Engineer: The target is large ribosomal subunit protein bL21 from Ferrimicrobium.

Target sequence: MYAVVDVGSKQAKVFEGRTVLVERIHALAGDEVSLRPVLFVDDDRVLARSDELARVTVRGEIVDEVKGTKVIGFRYKSKANERKHFGHRQKYTRVKITSIVAE

Starting nanobody: EVQLQASGGGLVQPGGSLRLSCAASGITVSDRRISWYRQAPGKQREVVATILVDGSTYYQDSVEGRFTISRDMAKNTVYLQMNSLKPEDTAVYFCNAPPDSRISIIYWGQGTQVTVSS

Modelled complex:
Amino acid sequence: MYAVVDVGSKQAKVFEGRTVLVERIHALAGDEVSLRPVLFVDDDRVLARSDELARVTVRGEIVDEVKGTKVIGFRYKSKANERKHFGHRQKYTRVKITSIVAE
Amino acid sequence: EVQLQASGGGLVQPGGSLRLSCAASGITVSDRRISWYRQAPGKQREVVATILVDGSTYYQDSVEGRFTISRDMAKNTVYLQMNSLKPEDTAVYFCNAPPDSRISIIYWGQGTQVTVSS
């Protein structure tokens, strides 16, 4: 049994008791969250239409913030051979999936 | 600012009845899926009953036939009628209507205590 949820720029398969990384949200560790499913699968039972998914509940708990791979940007100035760079790391929120229920 | 307030809990004897109320503000109760949840001491919150936007209702197997979820558009309120109550129904009851968003923080509030005991 699993669900698929939208984690920002992509979708992820989620299972009860496992964690998933989502694009950063402003939440505290221990906060409970609801995640919108785009698919539910339990053996032969596959729910994909919006009216079917209205009966599916995916809940999680915020664990912590995770930093991703550092992305380095370059800014080329008009003077010859002068370069400046700045770093950026994508931030994610780690969520533990506590329940997946289809009614 | 959406607010959902659960009320109407109390102490009842086995076999008794109780009606819980979920008063909504900031939304119209027909515009969102609204669910009743319960949490017994030491257990996880579990969904008990749900009413969908189109009025369809769904129940946990252990309460089907005993509990009825309904809504009153004039009072902007969702009800949970609980009949034939059992000690195992003892819990704090909550109502919730999460928005249709990728991820949202759940604010449970205090809920309303239902105790089924002599």

Analyst: All structures and binding outcomes here are computational predictions, and none has been measured.

Engineer: What does S104L/I106V do in the binder's CDR3?

Analyst: It is predicted to be severely damaging. In the starting design, our baseline, binder Ser104 and Ile106 form backbone hydrogen bonds with target Ser34 and Glu32, respectively, and Ile106 rests against target Glu32, Val33, Ser34 and Arg59. The variant has no reliable placement, so neither mutation can be singled out.

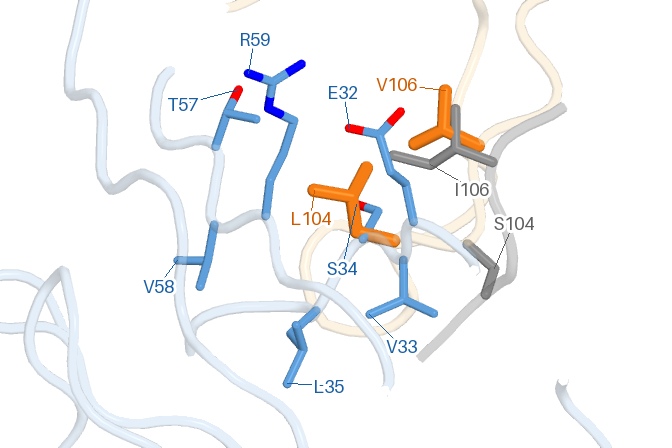
S104L/I106V is overlaid on the baseline pose near target Glu32, Ser34 and Arg59, with old side chains gray, new ones orange and target residues blue. Only one of the repeated predictions is pictured each time, with dashes for its possible hydrogen bonds; only those that persist from model to model count as bonds in the text.

Engineer: And D100N/S104Y, in the same loop?

Analyst: That is a predicted loss. Binder Asp100 has a salt bridge and a hydrogen bond to target Arg36, which neutral Asn100 only grazes. Binder Tyr104 keeps the backbone bond to target Ser34 and adds packing there, yet the baseline stays.

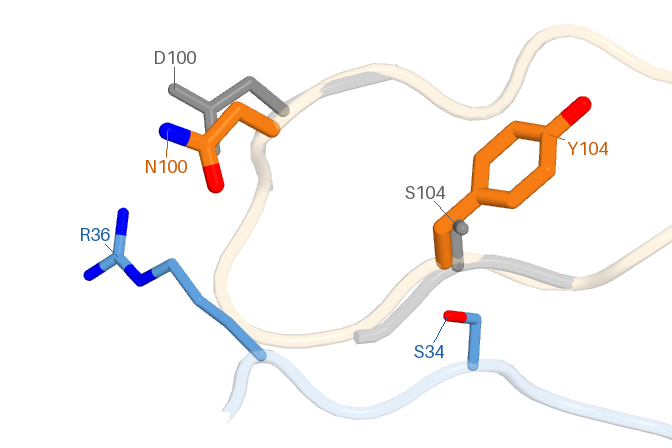
D100N/S104Y is shown with target Ser34 and Arg36.

Engineer: How about S101D/S104N?

Analyst: The pair is predicted to be harmful. Binder residue 101 still brushes target Arg36, and binder Asn104 retains the backbone bond to target Ser34. The contacts do not explain the result.

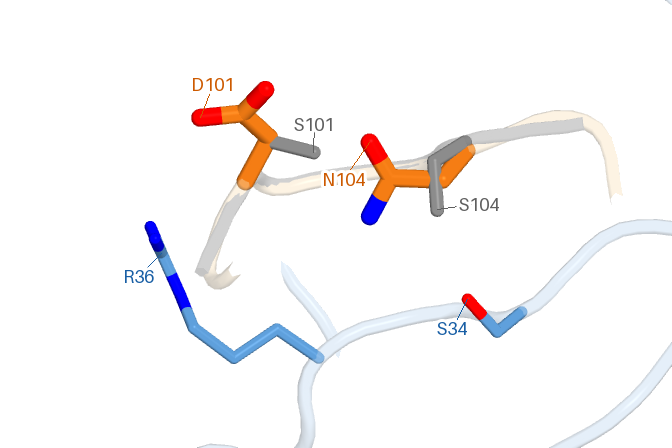
S101D/S104N appears beside target Ser34 and Arg36.

Engineer: What happens with R102H/I105T, also in CDR3?

Analyst: It brings a large predicted loss. Binder Arg102 lies along target Asp6, Val7 and Gly8 and pairs its backbone with target Arg36, while binder Ile105 touches target Ala27. Shorter side chains may cover these loops poorly, but the variant's pose is too uncertain to tell.

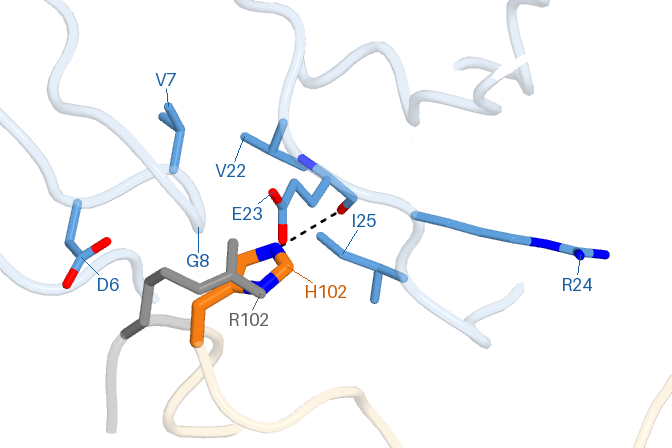
R102H is shown with target Asp6, Val7 and Gly8.

Engineer: What about L52A/R102Y, spanning CDR2 and CDR3?

Analyst: This step is predicted to be damaging. Trimming binder Leu52 removes its contact with target Ala54. Binder Tyr102 keeps the arginine's contacts and adds target Val22 and a hydrogen bond to the target's Glu23 backbone. Other contacts shift too, and binder Asp100 loses its salt bridge. The tyrosine's own effect remains unclear.

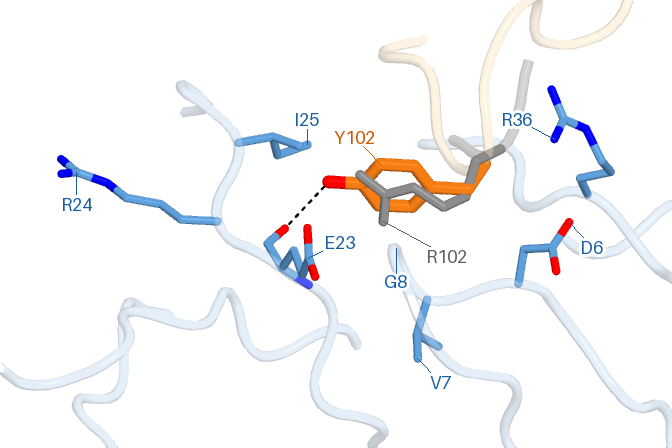
R102Y appears with target Asp6, Val7, Gly8 and Glu23.

Engineer: And L52K/S101K?

Analyst: A predicted loss follows. Binder Lys52 trades packing on target Ala54 for a place near target Arg55, where like charges probably repel. Binder Tyr58 also loses its contact with that arginine, while binder Lys101 only skims target Arg36.

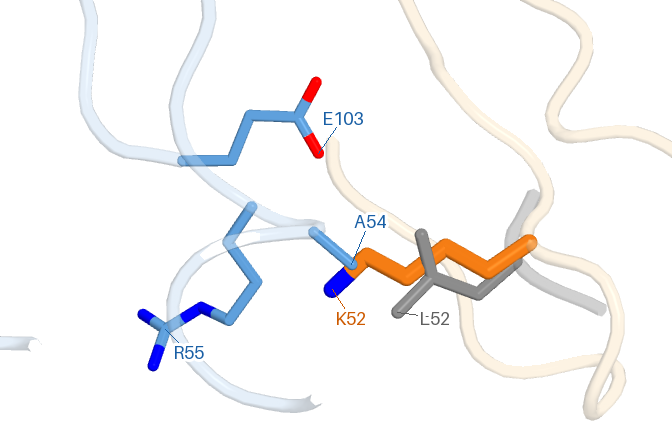
L52K is shown with target Ala54, Arg55 and Glu103.

Engineer: How does S104H/I106Y fare?

Analyst: It is predicted to be very harmful, leaving no dependable pose. Both original residues pair their backbones with the target strand from Glu32 to Ser34. Rings may be hard to fit where the chains run so close.

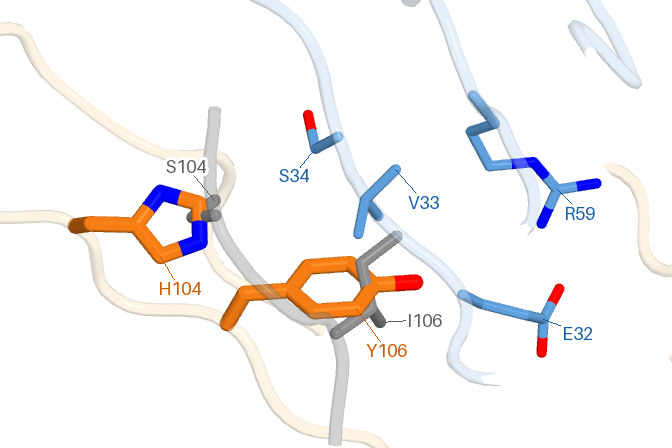
S104H/I106Y is overlaid on the baseline pose beside target Glu32, Val33, Ser34 and Arg59.

Engineer: What comes of Y59A/S101E?

Analyst: This is a predicted gain and becomes the baseline. Binder position 59, in CDR2, has no lasting target contact before or after, and binder Glu101 only brushes target Arg36, as serine did. Charge attraction is conceivable, but aspartate here belongs to a losing pair, so the cause is unresolved.

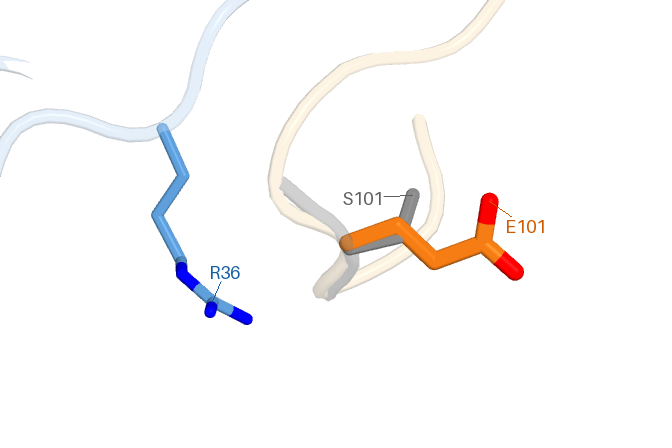
S101E appears beside target Arg36.

Engineer: And T50I/Y58R/E101I/I103T?

Analyst: The set is predicted to be severely damaging, with no trustworthy placement. In the baseline, binder Thr50 and Tyr58 in CDR2 hydrogen-bond to target Glu103 and Arg55, respectively, while binder Glu101 makes little contact. Binder Ile103 sits on target Ile25, Val33 and Leu35. Threonine may suit that hydrophobic patch poorly, and binder Arg58 may repel target Arg55.

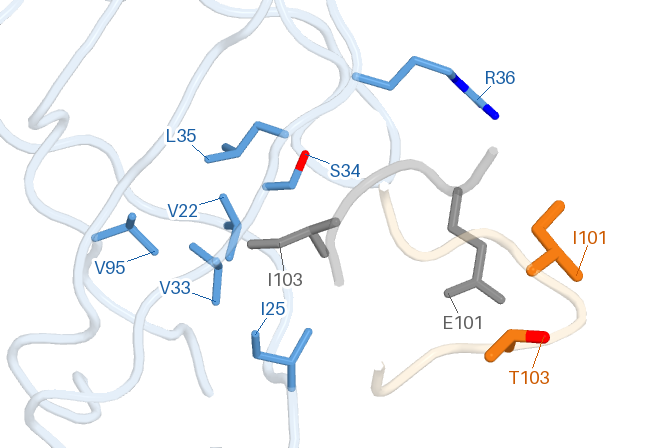
E101I/I103T is overlaid on the baseline pose near target Ile25, Val33, Leu35 and Arg36.

Engineer: What about L52A/Y58V/D100I/I103S?

Analyst: The predicted loss is large, and the pose is uncertain. The step shrinks the binder side chains touching target Ala54 and Arg55, removes the charge paired with target Arg36, and offers polar serine to the hydrophobic patch. Any of these could contribute.

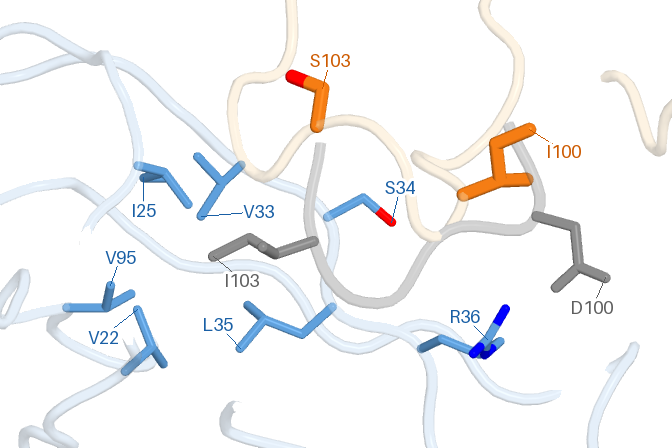
D100I/I103S is overlaid on the baseline pose with target Ile25, Val33, Leu35 and Arg36.

Engineer: How does Y58N/I105F compare?

Analyst: It is predicted to be harmful. Binder Asn58 still touches target Arg55 and Glu103 but lacks tyrosine's hydrogen bond. Binder Phe105 reaches beyond target Ala27 to Asp31 and Val33, while binder Ile103 loses target Ile25, perhaps nudged aside by the ring.

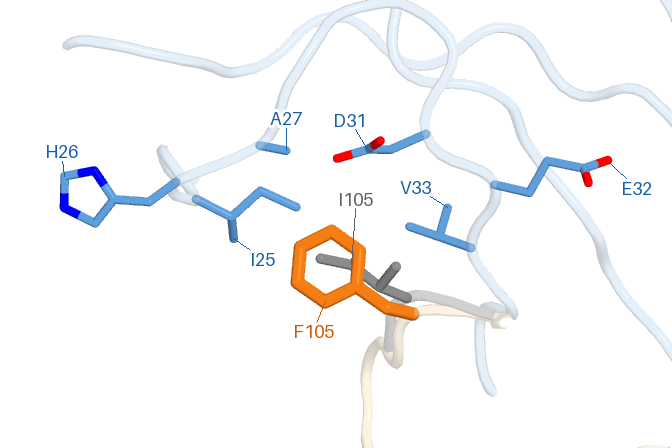
I105F is shown with target Ile25, Ala27, Asp31 and Val33.

Engineer: And L52A/I105L?

Analyst: That gives a predicted loss. Binder Leu105 preserves the contact with target Ala27, and binder Ile103 adds target Val22, but binder Ala52 no longer reaches target Ala54. That missing packing is a plausible cause, though it is not isolated.

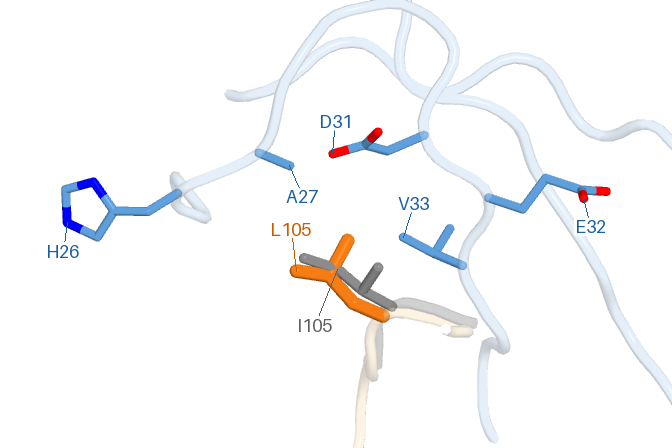
I105L appears with target Ala27, Asp31 and Val33.

Engineer: What does P98F/S104G do in CDR3?

Analyst: It is predicted to be advantageous and is carried forward. Binder Pro98 touches only target Ser34, whereas Phe98 also covers target Thr57 and Arg59. Binder Gly104 keeps the backbone bond to target Ser34, which needs no side chain. Binder Arg33, Pro99 and Glu101 gain contacts, while framework Arg45 loses its links to target Glu32 and Arg59. Broader packing, a more adaptable backbone or both may be responsible.

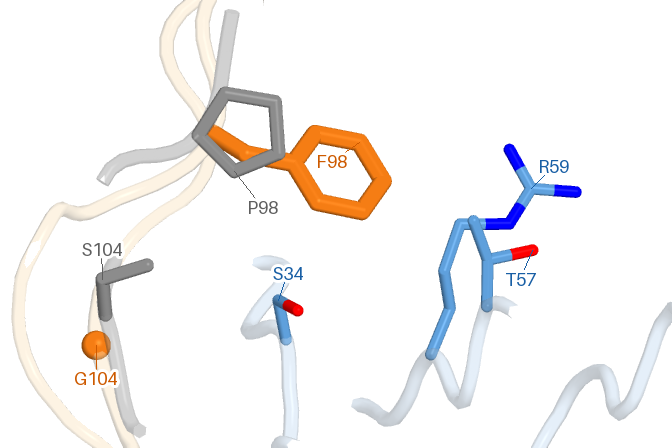
P98F/S104G is shown with target Ser34, Thr57 and Arg59.

Engineer: What about Y58N/G104Q?

Analyst: This is predicted to be highly damaging. Binder Asn58 scarcely reaches target Arg55 and Glu103, where the tyrosine rests. Binder Gln104 keeps its backbone bond, but among other shifts, binder Phe98 loses target Arg59 and binder Arg45 regains its salt bridge. Losing the ring and adding bulk beside the strand may both matter.

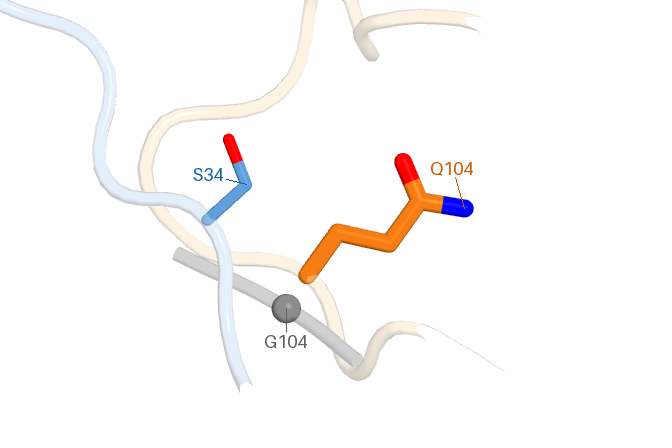
G104Q appears beside target Ser34.

Engineer: And S56T/Y58F/P99K/D100E?

Analyst: Together they are predicted to be helpful, and all four enter the baseline. Binder Phe58 keeps target Arg55 and Glu103 and adds Ala54, while binder Val47 and Thr50 gain contacts with target Glu103. Binder position 56 stays off the interface, Lys99 loosens proline's contact with target Ser34, and binder Glu100 gives up the hydrogen bond to target Arg36. Better seating of CDR2 may explain the gain, but no single mutation can be credited.

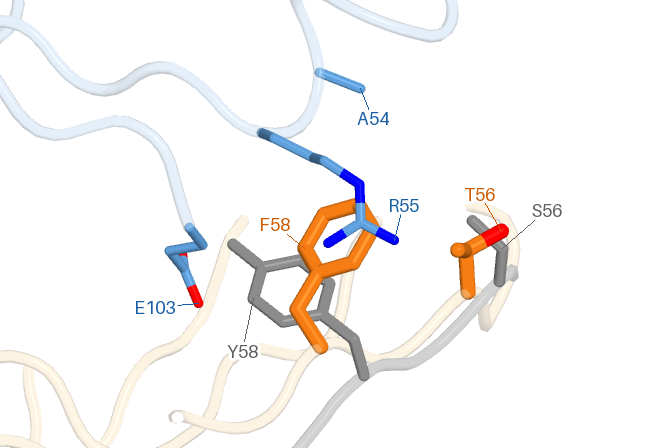
S56T/Y58F is shown with target Ala54, Arg55 and Glu103.

Engineer: How does F98V/I103V fare?

Analyst: It is a predicted loss. Binder Val103 retains isoleucine's contacts with target Val22, Ile25 and Val33. Binder Val98, however, loses target Thr57 and only grazes Ser34, and binder Arg33, Phe58 and Gly104 each lose an interaction. The missing ring seems the likelier cause.

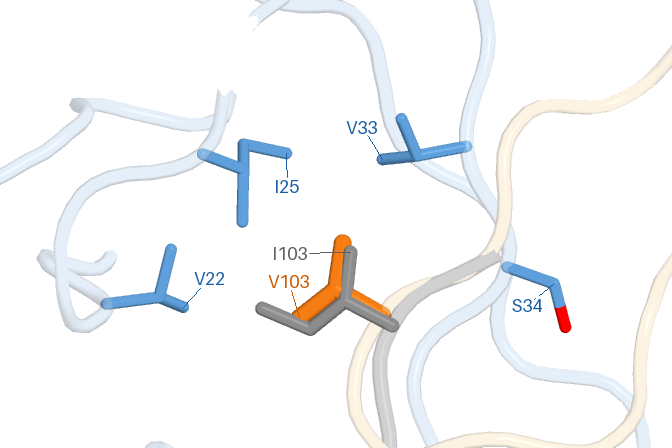
I103V appears with target Val22, Ile25 and Val33.

Engineer: And R33V/F98S, in CDR1 and CDR3?

Analyst: The pair is predicted to be very harmful. Binder Arg33 hydrogen-bonds to target Thr57 and the Ala54 backbone, and forms a salt bridge with target Glu103. Short, nonpolar valine does none of this. Binder Ser98 also gives up the ring's packing, and binder Thr50 and Phe58 lose target Glu103. Added packing by binder Ile103 and Ile105 apparently cannot compensate.

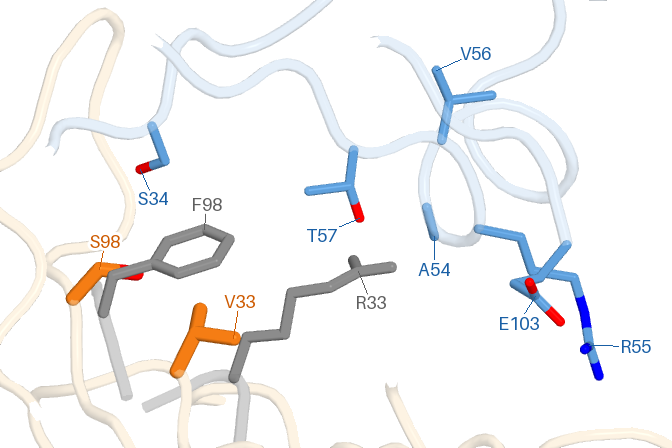
R33V/F98S is shown with target Ser34, Ala54, Thr57 and Glu103.

Engineer: Which design is best overall?

Analyst: The one carrying S56T/Y58F/Y59A/P98F/P99K/D100E/S101E/S104G, a large predicted gain over the start with a confidently modelled interface.

Its sequence: EVQLQASGGGLVQPGGSLRLSCAASGITVSDRRISWYRQAPGKQREVVATILVDGTTFAQDSVEGRFTISRDMAKNTVYLQMNSLKPEDTAVYFCNAFKEERIGIIYWGQGTQVTVSS

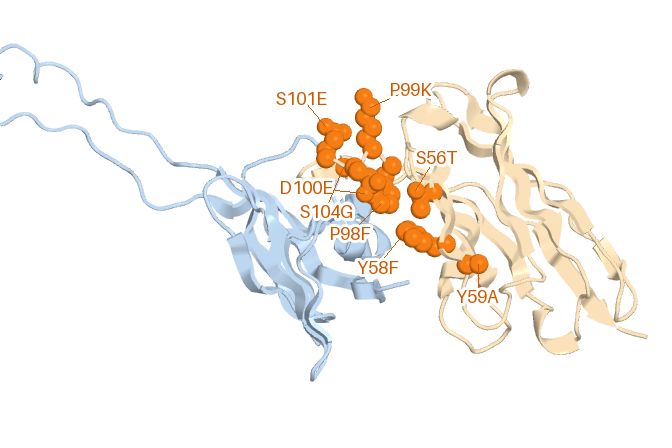
The final complex shows the target in pale blue and the binder in pale orange, with side chains that differ from the start as orange spheres.

Engineer: What does this target want from a binder?

Analyst: The predictions favor a CDR3 whose backbone pairs with target Glu32, Ser34 and Arg36, through binder Ile106, Gly104 and Arg102. They favor a long side chain at binder 102 against target Asp6 to Gly8, a hydrophobic one at 103 against target Val22, Ile25 and Val33, minimal bulk at 104 and isoleucine at 106. Framework Trp108 adds packing and a hydrogen bond to target Glu32.

Nearby, they favor aromatic rings at binder 98, over target Ser34 and Thr57, and at binder 58, over target Ala54, Arg55 and Glu103. Binder Arg33 and Thr50 supply a positive charge and hydrogen bonds to that region.

They disfavor polar residues at binder 103, larger residues at 104, alanine or lysine at 52, and removal of those rings or Arg33. Because every step combines mutations, these preferences are inferences about individual positions, and extra contacts alone do not ensure a predicted gain.